Q: The target is an XRE family transcriptional regulator from Syntrophothermus: MQLDLKALGRRIREQRQKLGLSRSQLAEIIGVSDYYVGQLERGERVMSLAVFMRFVFCLRVSPDYLLTGAQNDNILSVGDPGHTHYFASSKPDPELTELLARCSSQELELIKEIVKLLLAYTSAQSLR

The starting antibody Fv, numbered sequentially along each chain, is: VH: EVQLVESGGGLVQPKGSLKLSCAASGFTFSEYQMNWVRQAPGKGLEWVARILGGDPDSATYYADSVKDRFTISRDDSQSMLYLQMNNLKTEDTAMYYCVRTIQYFDYFYFSRLFDYWGQGTLVTVSA VL: DIQMTQSTSSLSASLGDRVTISCRASQDVGLKLNWYQQKPDGTVKVLIYYTSNLQSGVPSRFSGSGSGTDYSLTISNLEQEDIATYFCQQWSLSSSTFGGGTKLEIK

The two are predicted to dock like this:
């Protein structure tokens, strides 16, 4: 199987845009130049595994999604406080899952919007 | 075990040139941002220059005090960091340290800090 | 470049004391601030990163706080090994700037 660099780059761009980050802001977090992020998004360069894992952590998506476009319904949690730097879990916390199961559809929609705002805010705080 | 060993310091006259080297071992050198930090005798620490890791173009950044006179570079195949210093001034007299940046990602933020420092190499600029 | 000011250049205190070292930035640095310790032999290590996080292996008597432009390092229960010079540092991709340092001496 060959890696599709253009598709990988497109998925990186899309996930960056969902978080409201500019290329310069993403470059700051990843620790590479704005120019290099642009090359990666256009599929013009191959990144090291170390740099790839920085994108996984920063964008909060699974490696499988970035590499292949496969969407896994077991989207991994990055959010355990303290030590989950590079880890994408296949399952969310059991206590959180139980709480969410008790929510109405209206409550779940509000929770999703709150989570989106938190993710955008925390990514922006890293840049300041 | 991470090691950073500087060399190339010495006595040089004003307007002269000197090239510092730093041999790195114990880690995947090409993936890390590397820095030069200096300390004049009896003075505080001053960041001098940075070169990015994991970026094939190896973008560089400089303190205003050395911009256009100093050039940082790296040779990832030999795990070497360099500082070419031109048009030296007496104010450049200092101990020069090779310094690694480590990056942590956490749930809410990321952090960068200077986790390993070499022993330093002394540069003296005097007439 | 951002200027970092440590208004106190030297500080003298007794064993067991609690001291606070201040650091002020010329502009908001967004909590991107570290603290370093330089021992008298010249060796440097990081104590605190991102304002308040304790680096592995650093005693819990060290703590950091602050926001915006004003930051501080607090050392409680001073010990003999705490004789050192302490530097704050702001960081970004394109630059890092140290404060002038605060030398701590124990009576």
């Amino acid at each position: 199987m060959q890696l599709d660099l253009k598709a990988l780059g497109r998925r990186i761009r899309e996930q960056r845009q969902k978080l409201g980050l500019s290329r310069s802001q993403l470059a700051e977090i990843i620790g590479v130049s704005d120019y290099y992020v642009g090359q990666l998004e256009r599929g013009e360069r191959v990144m090291s595994l170390a740099v790839f894992m920085r994108f996984v952590f920063c964008l909060r998506v699974s490696p499988d999604y970035l590499l292949t476009g496969a969407q896994n319904d077991n989207i991994l949690s990055v959010g355990d406080p303290g030590h989950t730097h590079y880890f994408a879990s296949s399952k969310p916390d059991p206590e959180l899952t139980e709480l969410l199961a008790r929510c109405s559809s209206q409550e779940l929609e509000l929770i999703k919007e709150i989570v989106k705002l938190l993710l955008a805010y925390t990514s922006a705080q890293s840049l300041r | 075990e991470v090691q950073l060993v500087e060399s190339g310091g010495g006595l040089v006259q004003p307007k002269g040139s000197l090239k510092l080297s730093c041999a790195a071992s114990g880690f995947t050198f090409s993936e890390y941002q590397m820095n030069w930090v200096r300390q004049a005798p009896g003075k505080g620490l001053e960041w001098v220059a940075r070169i990015l890791g994991g970026d094939p173009d190896s973008a560089t950044y400089y303190a205003d005090s050395v911009k256009d006179r100093f050039t940082i570079s790296r040779d990832d195949s030999q795990s070497m960091l360099y500082l070419q210093m031109n048009n030296l001034k007496t104010e450049d007299t200092a101990m020069y340290y090779c310094v690694r940046t480590i990056q942590y990602f956490d749930y809410f933020y990321f952090s960068r800090l200077f986790d390993y420092w070499g022993q330093g190499t002394l540069v003296t600029v005097s007439a | 470049d951002i200027q970092m000011t440590q208004s106190t250049s030297s500080l003298s205190a007794s064993l067991g004391d609690r001291v606070t070292i201040s650091c002020r930035a010329s502009q908001d640095v967004g909590l991107k601030l570290n603290w370093y310790q330089q021992k008298p032999d010249g060796t440097v290590k990081v104590l605190i990163y991102y304002t308040s996080n304790l680096q592995s292996g650093v005693p819990s008597r060290f703590s950091g706080s602050g926001s915006g432009t004003d930051y501080s390092l607090t050392i409680s229960n001073l010990e003999q090994e705490d004789i050192a010079t302490y530097f704050c540092q702001q960081w970004s991709l394109s630059s890092s700037t140290f404060g002038g340092g605060t030398k701590l001496e124990i009576k």

A: All structures and binding outcomes here are computed by a predictive model rather than measured.

Q: What happens with heavy-chain L52V and light-chain L93D?

A: Computed binding goes down sharply, and the starting design remains the reference. Originally, heavy-chain Leu52 in CDR-H2 rests against target Val32, while light-chain Leu93 in CDR-L3 lies against target Glu28 and Gly31 and hydrogen-bonds to Glu28 through its backbone. The mutant has no reliable placement, but valine may be too short, and aspartate may repel Glu28.

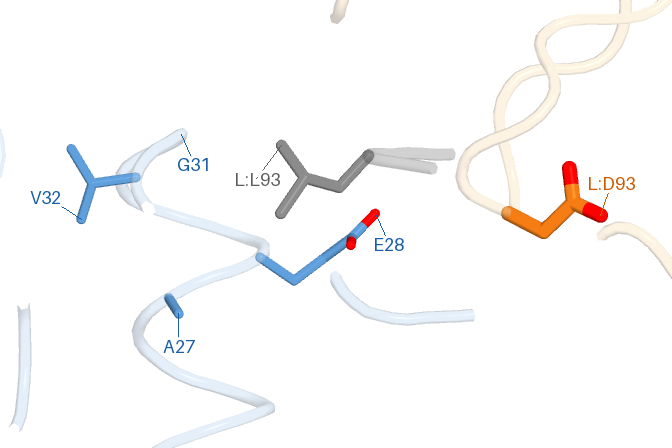
Light-chain L93D, overlaid on the earlier pose near target Glu28 and Gly31, with the old side chain gray, the new one orange and target residues blue. Throughout, dashed lines are the polar contacts of just the one model drawn; the text goes by what most predictions agree on, which may be fewer bonds.

Q: And heavy-chain G54D, D55F and Y107T?

A: This mutant is predicted to bind worse, and its pose shifts. In CDR-H2, Asp54 touches target Val51 and forms a salt bridge with target Arg54, where glycine made little contact. Phe55, however, loses aspartate's hydrogen bonds to target Ser33 and its packing on Val32 and Tyr36. Heavy-chain Glu31 also loses target Ser48, Ala50 and Arg54. In CDR-H3, Thr107 keeps tyrosine's backbone hydrogen bond to target Arg60. The losses apparently outweigh the new salt bridge.

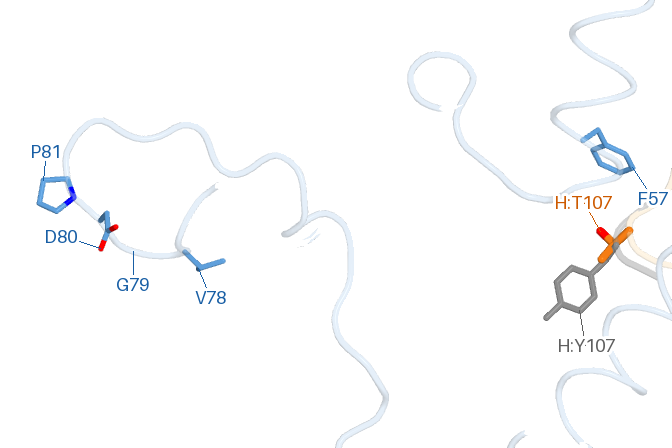
Heavy-chain Y107T with target Phe57, Val78, Asp80 and Pro81.

Q: What about heavy-chain Q33N, D55E and Q103L with light-chain W91L?

A: The modelled interaction gets stronger, making this the reference. In CDR-H1, Asn33 hydrogen-bonds to the backbone of target Gly31, which glutamine only grazed. Glu55 preserves the contacts with target Ser33 and Tyr36, though not Val32. In CDR-H3, Leu103 trades a hydrogen bond to the target Ile29 backbone for packing against Ile30 and Arg54. Light-chain position 91 makes no lasting contact either way. The added hydrogen bond and nonpolar packing may help, even though light-chain Lys32 loses its salt bridge to target Glu28.

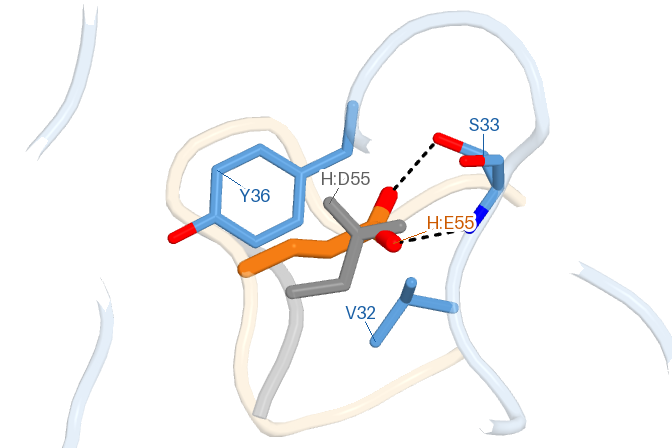
Heavy-chain D55E with target Val32, Ser33 and Tyr36.

Q: How do heavy-chain L52I and R112W fare?

A: They are expected to reduce affinity. Ile52 still touches target Val32 but loses leucine's contact with Ser33. In CDR-H3, Trp112 keeps arginine's hydrogen bond to the target Glu28 backbone and leans on Gly31, but it cannot form the salt bridge. That probably matters, since the reference has no other bridge to Glu28.

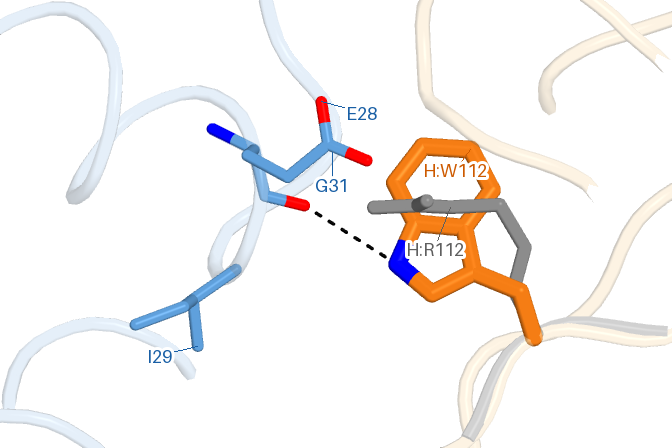
Heavy-chain R112W near target Glu28, Ile29 and Gly31, with the old binder overlaid on the new pose.

Q: What do heavy-chain N33L, E55D, F105P and Y107P do?

A: The prediction is for much worse binding. Leu33 lacks the polar group that bonded to target Gly31. In CDR-H3, Phe105 covered target Ile29, Arg54 and Phe57, whereas proline reaches only Phe57. Asp55 retains the bonds to target Ser33, and Pro107 the backbone bond to Arg60, so positions 33 and 105 are the likelier causes.

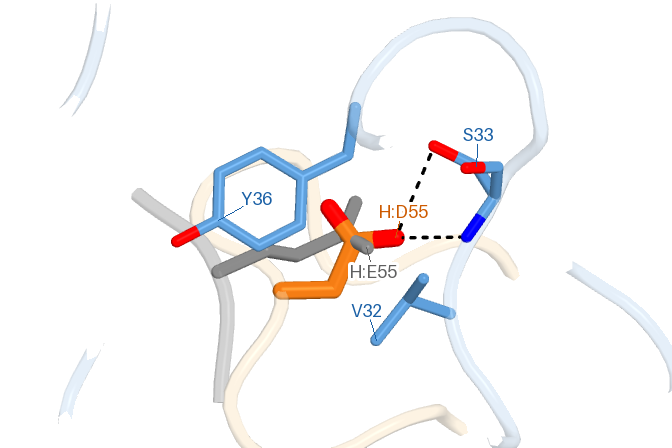
Heavy-chain E55D beside target Val32, Ser33 and Tyr36.

Q: And heavy-chain D106I with light-chain V29D?

A: Computed binding goes down. Heavy-chain position 106, in CDR-H3, has no persistent target contact before or after. In CDR-L1, Asp29 packs against target Arg128, which valine only brushed, but forms no salt bridge. These contacts do not explain the decline.

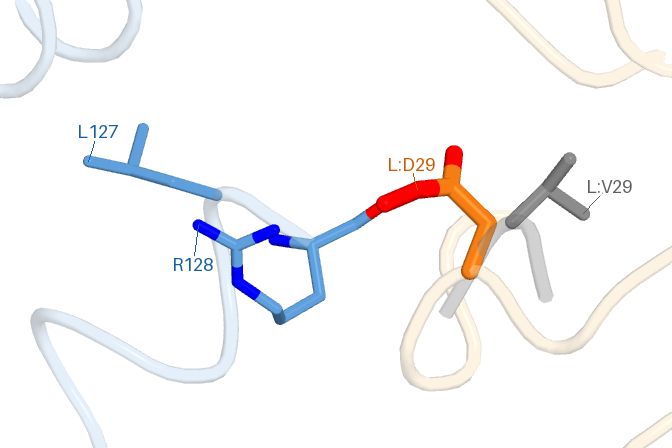
Light-chain V29D with target Leu127 and Arg128.

Q: What comes of heavy-chain G53S, Y107P and F110Y?

A: The modelled interaction gets far weaker, with no dependable pose. In the reference, Gly53 in CDR-H2 skims target Gly31 and Val32, and Tyr107 bonds to Arg60 through its backbone. Phe110 in CDR-H3 sits against target Glu28, Ile29, Ser126 and Leu127. Serine might crowd position 53, or tyrosine's hydroxyl might fit poorly at 110.

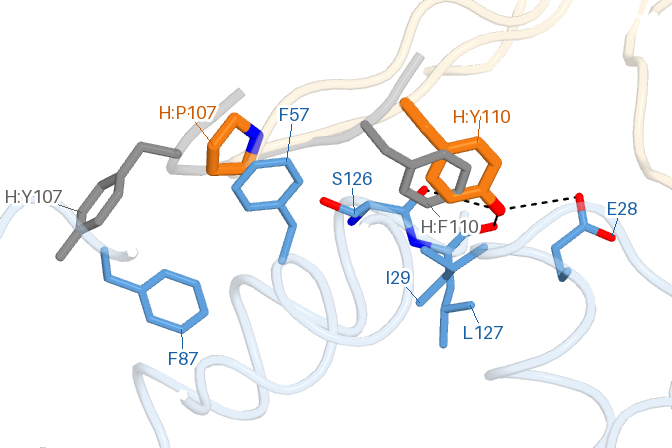
Heavy-chain F110Y and Y107P with target Glu28, Ile29, Phe57, Phe87, Ser126 and Leu127.

Q: How about heavy-chain E55D, F108L and R112Y?

A: A large reduction in affinity is expected, and the model cannot place the antibody with confidence. Aspartate at 55 bonded to target Ser33 in earlier designs, and Phe108 in CDR-H3 only grazes target Thr122 and Ser126. Suspicion therefore falls on Tyr112, which removes the positive charge facing target Glu28.

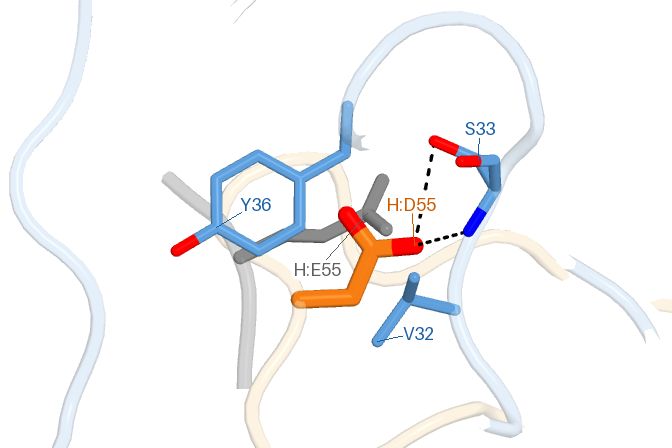
Heavy-chain E55D near target Val32, Ser33 and Tyr36.

Q: What happens with heavy-chain Y107P and F108N?

A: This mutant is predicted to bind better and becomes the reference. Pro107 keeps the backbone bond to target Arg60, Asn108 just brushes target Ser126, and light-chain Leu93 gains contact with target Ala27. Neither aromatic ring was packing firmly on the target, and proline may steady the loop. The earlier declines involving Y107P plausibly came from its accompanying substitutions.

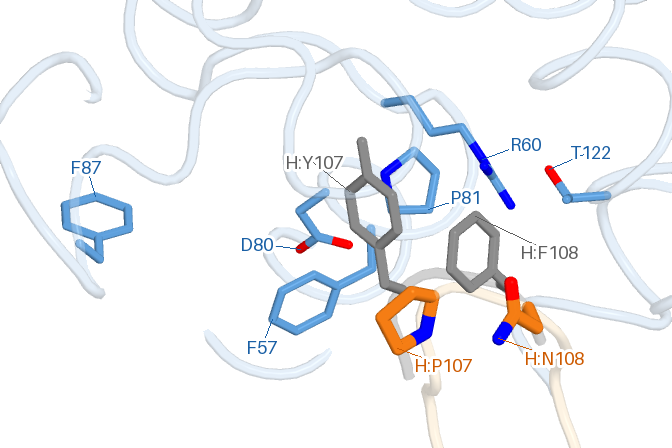
Heavy-chain Y107P and F108N with target Phe57, Arg60, Asp80, Pro81, Phe87 and Thr122.

Q: And heavy-chain G54D with F105I?

A: The modelled interaction weakens. Ile105 packs on target Arg54 and Phe57, as phenylalanine did. Heavy-chain Asp54 engages target Ser48, Val51 and Arg54, but heavy-chain Glu31 in CDR-H1 again loses Ser48, Ala50 and Arg54. Both G54D mutants show this exchange, suggesting that the two acidic residues compete for one site.

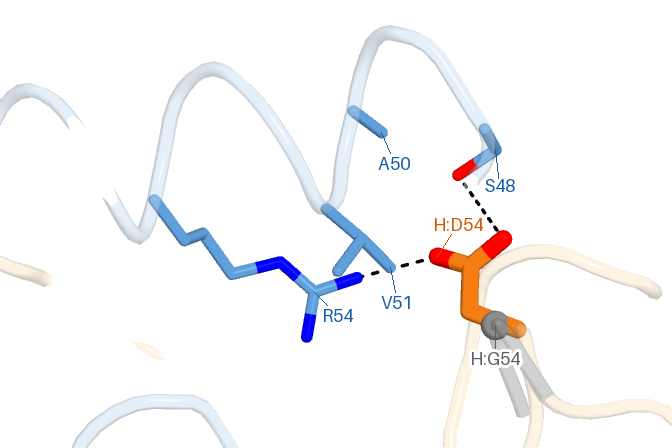
Heavy-chain G54D with target Ser48, Ala50, Val51 and Arg54.

Q: What about heavy-chain G53W, D57V and N108Q?

A: Computed binding drops steeply, leaving no trustworthy pose. Tryptophan may not fit where Gly53 approaches target Gly31 and Val32. In CDR-H2, valine cannot reproduce the salt bridge from Asp57 to target Arg45. Asn108 had so little contact that its replacement seems less important.

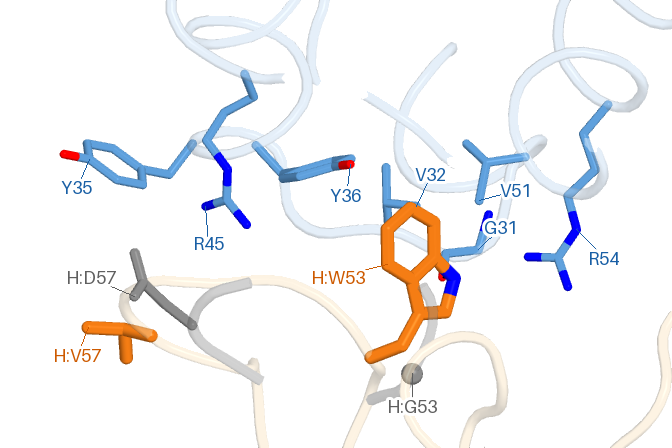
Heavy-chain G53W and D57V with target Gly31, Val32, Tyr36 and Arg45.

Q: How do heavy-chain N33S, E55V and F110I turn out?

A: They are expected to reduce affinity greatly, and the mutant's placement is uncertain. Serine may fall short of Asn33's bond to target Gly31, and valine lacks the carboxylate that Glu55 offers target Ser33. Isoleucine may not cover target Ile29 and Ser126 as Phe110 does. Any of these could contribute.

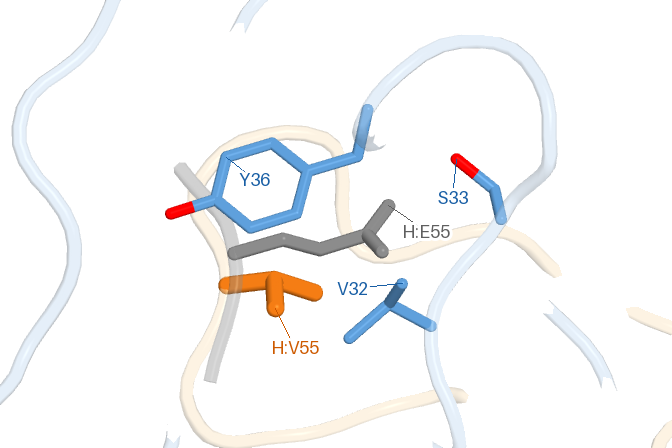
Heavy-chain E55V with target Val32, Ser33 and Tyr36.

Q: And heavy-chain E31I with F105I?

A: Predicted binding is worse. Ile31 keeps the backbone bond to target Arg54 but loses glutamate's hydrogen bond to Ser48 and its contact with Ala50. Ile105 here touches target Phe57 but not Arg54. As with G54D, the decline accompanies the loss of Glu31's contacts, although F105I could share the blame.

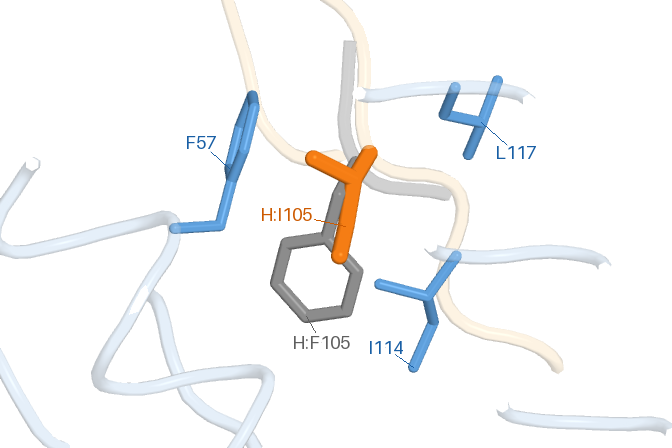
Heavy-chain F105I near target Phe57, Ile114 and Leu117, with the old binder overlaid on the new pose.

Q: What do heavy-chain F105I and N108A do with light-chain S94K?

A: Computed binding goes up, and this becomes the reference. Ile105 retains phenylalanine's packing on target Arg54 and Phe57, and heavy-chain Leu103 regains contact with target Ile30. Ala108 gives up a faint contact with target Ser126, while position 94 in CDR-L3 has no stable contact as serine or lysine. Isoleucine thus appears tolerated at 105, but the contacts do not show which substitution brings the gain.

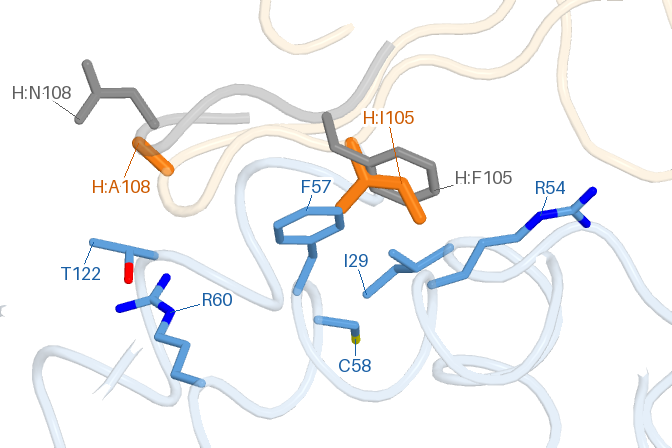
Heavy-chain F105I and N108A with target Ile29, Arg54, Phe57, Cys58, Arg60 and Thr122.

Q: Which design is best overall?

A: That last mutant, which has a confidently modelled interface and is predicted to bind far better than the start. It carries heavy-chain Q33N, D55E, Q103L, F105I, Y107P and F108A, plus light-chain W91L and S94K.

Its sequence is: VH: EVQLVESGGGLVQPKGSLKLSCAASGFTFSEYNMNWVRQAPGKGLEWVARILGGEPDSATYYADSVKDRFTISRDDSQSMLYLQMNNLKTEDTAMYYCVRTILYIDPAYFSRLFDYWGQGTLVTVSA VL: DIQMTQSTSSLSASLGDRVTISCRASQDVGLKLNWYQQKPDGTVKVLIYYTSNLQSGVPSRFSGSGSGTDYSLTISNLEQEDIATYFCQQLSLKSSTFGGGTKLEIK

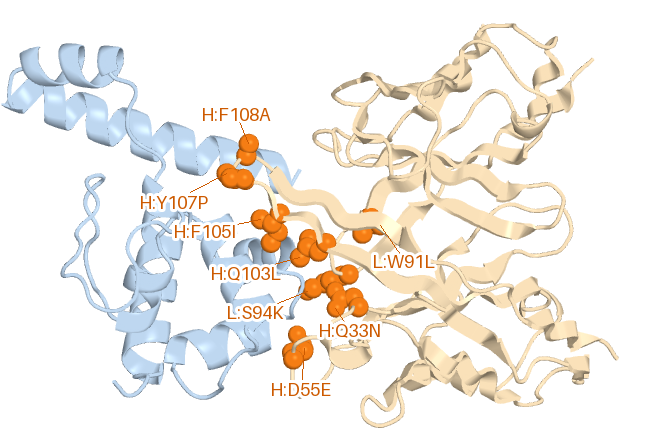
The final complex, with the target pale blue, the antibody pale orange and side chains that differ from the start as orange spheres.

Q: What does this target want from a binder?

A: Substitutions always came in groups, so individual preferences are inferred. The predictions favor matched polar partners on the heavy chain: Glu31 for target Ser48, Asn33 for the Gly31 backbone, an acidic residue at 55 for Ser33, Asp57 for Arg45 and Arg112 for Glu28.

They also favor nonpolar heavy-chain packing: Leu52 on target Val32, Leu103 on Ile30, isoleucine or phenylalanine at 105 on Arg54 and Phe57, and Phe110 between Ile29 and Leu127. Heavy-chain 107 reaches target Arg60 through its backbone and accepts proline, while 108 can be small. On the light chain, Leu93 covers target Ala27, Glu28 and Gly31, and Lys32 holds the target's C-terminal residues.

The predictions argue against enlarging heavy-chain Gly53, putting aspartate at heavy-chain 54 or light-chain 93, and replacing the polar partners with hydrophobic residues. A new salt bridge appears to offer little when it displaces established contacts.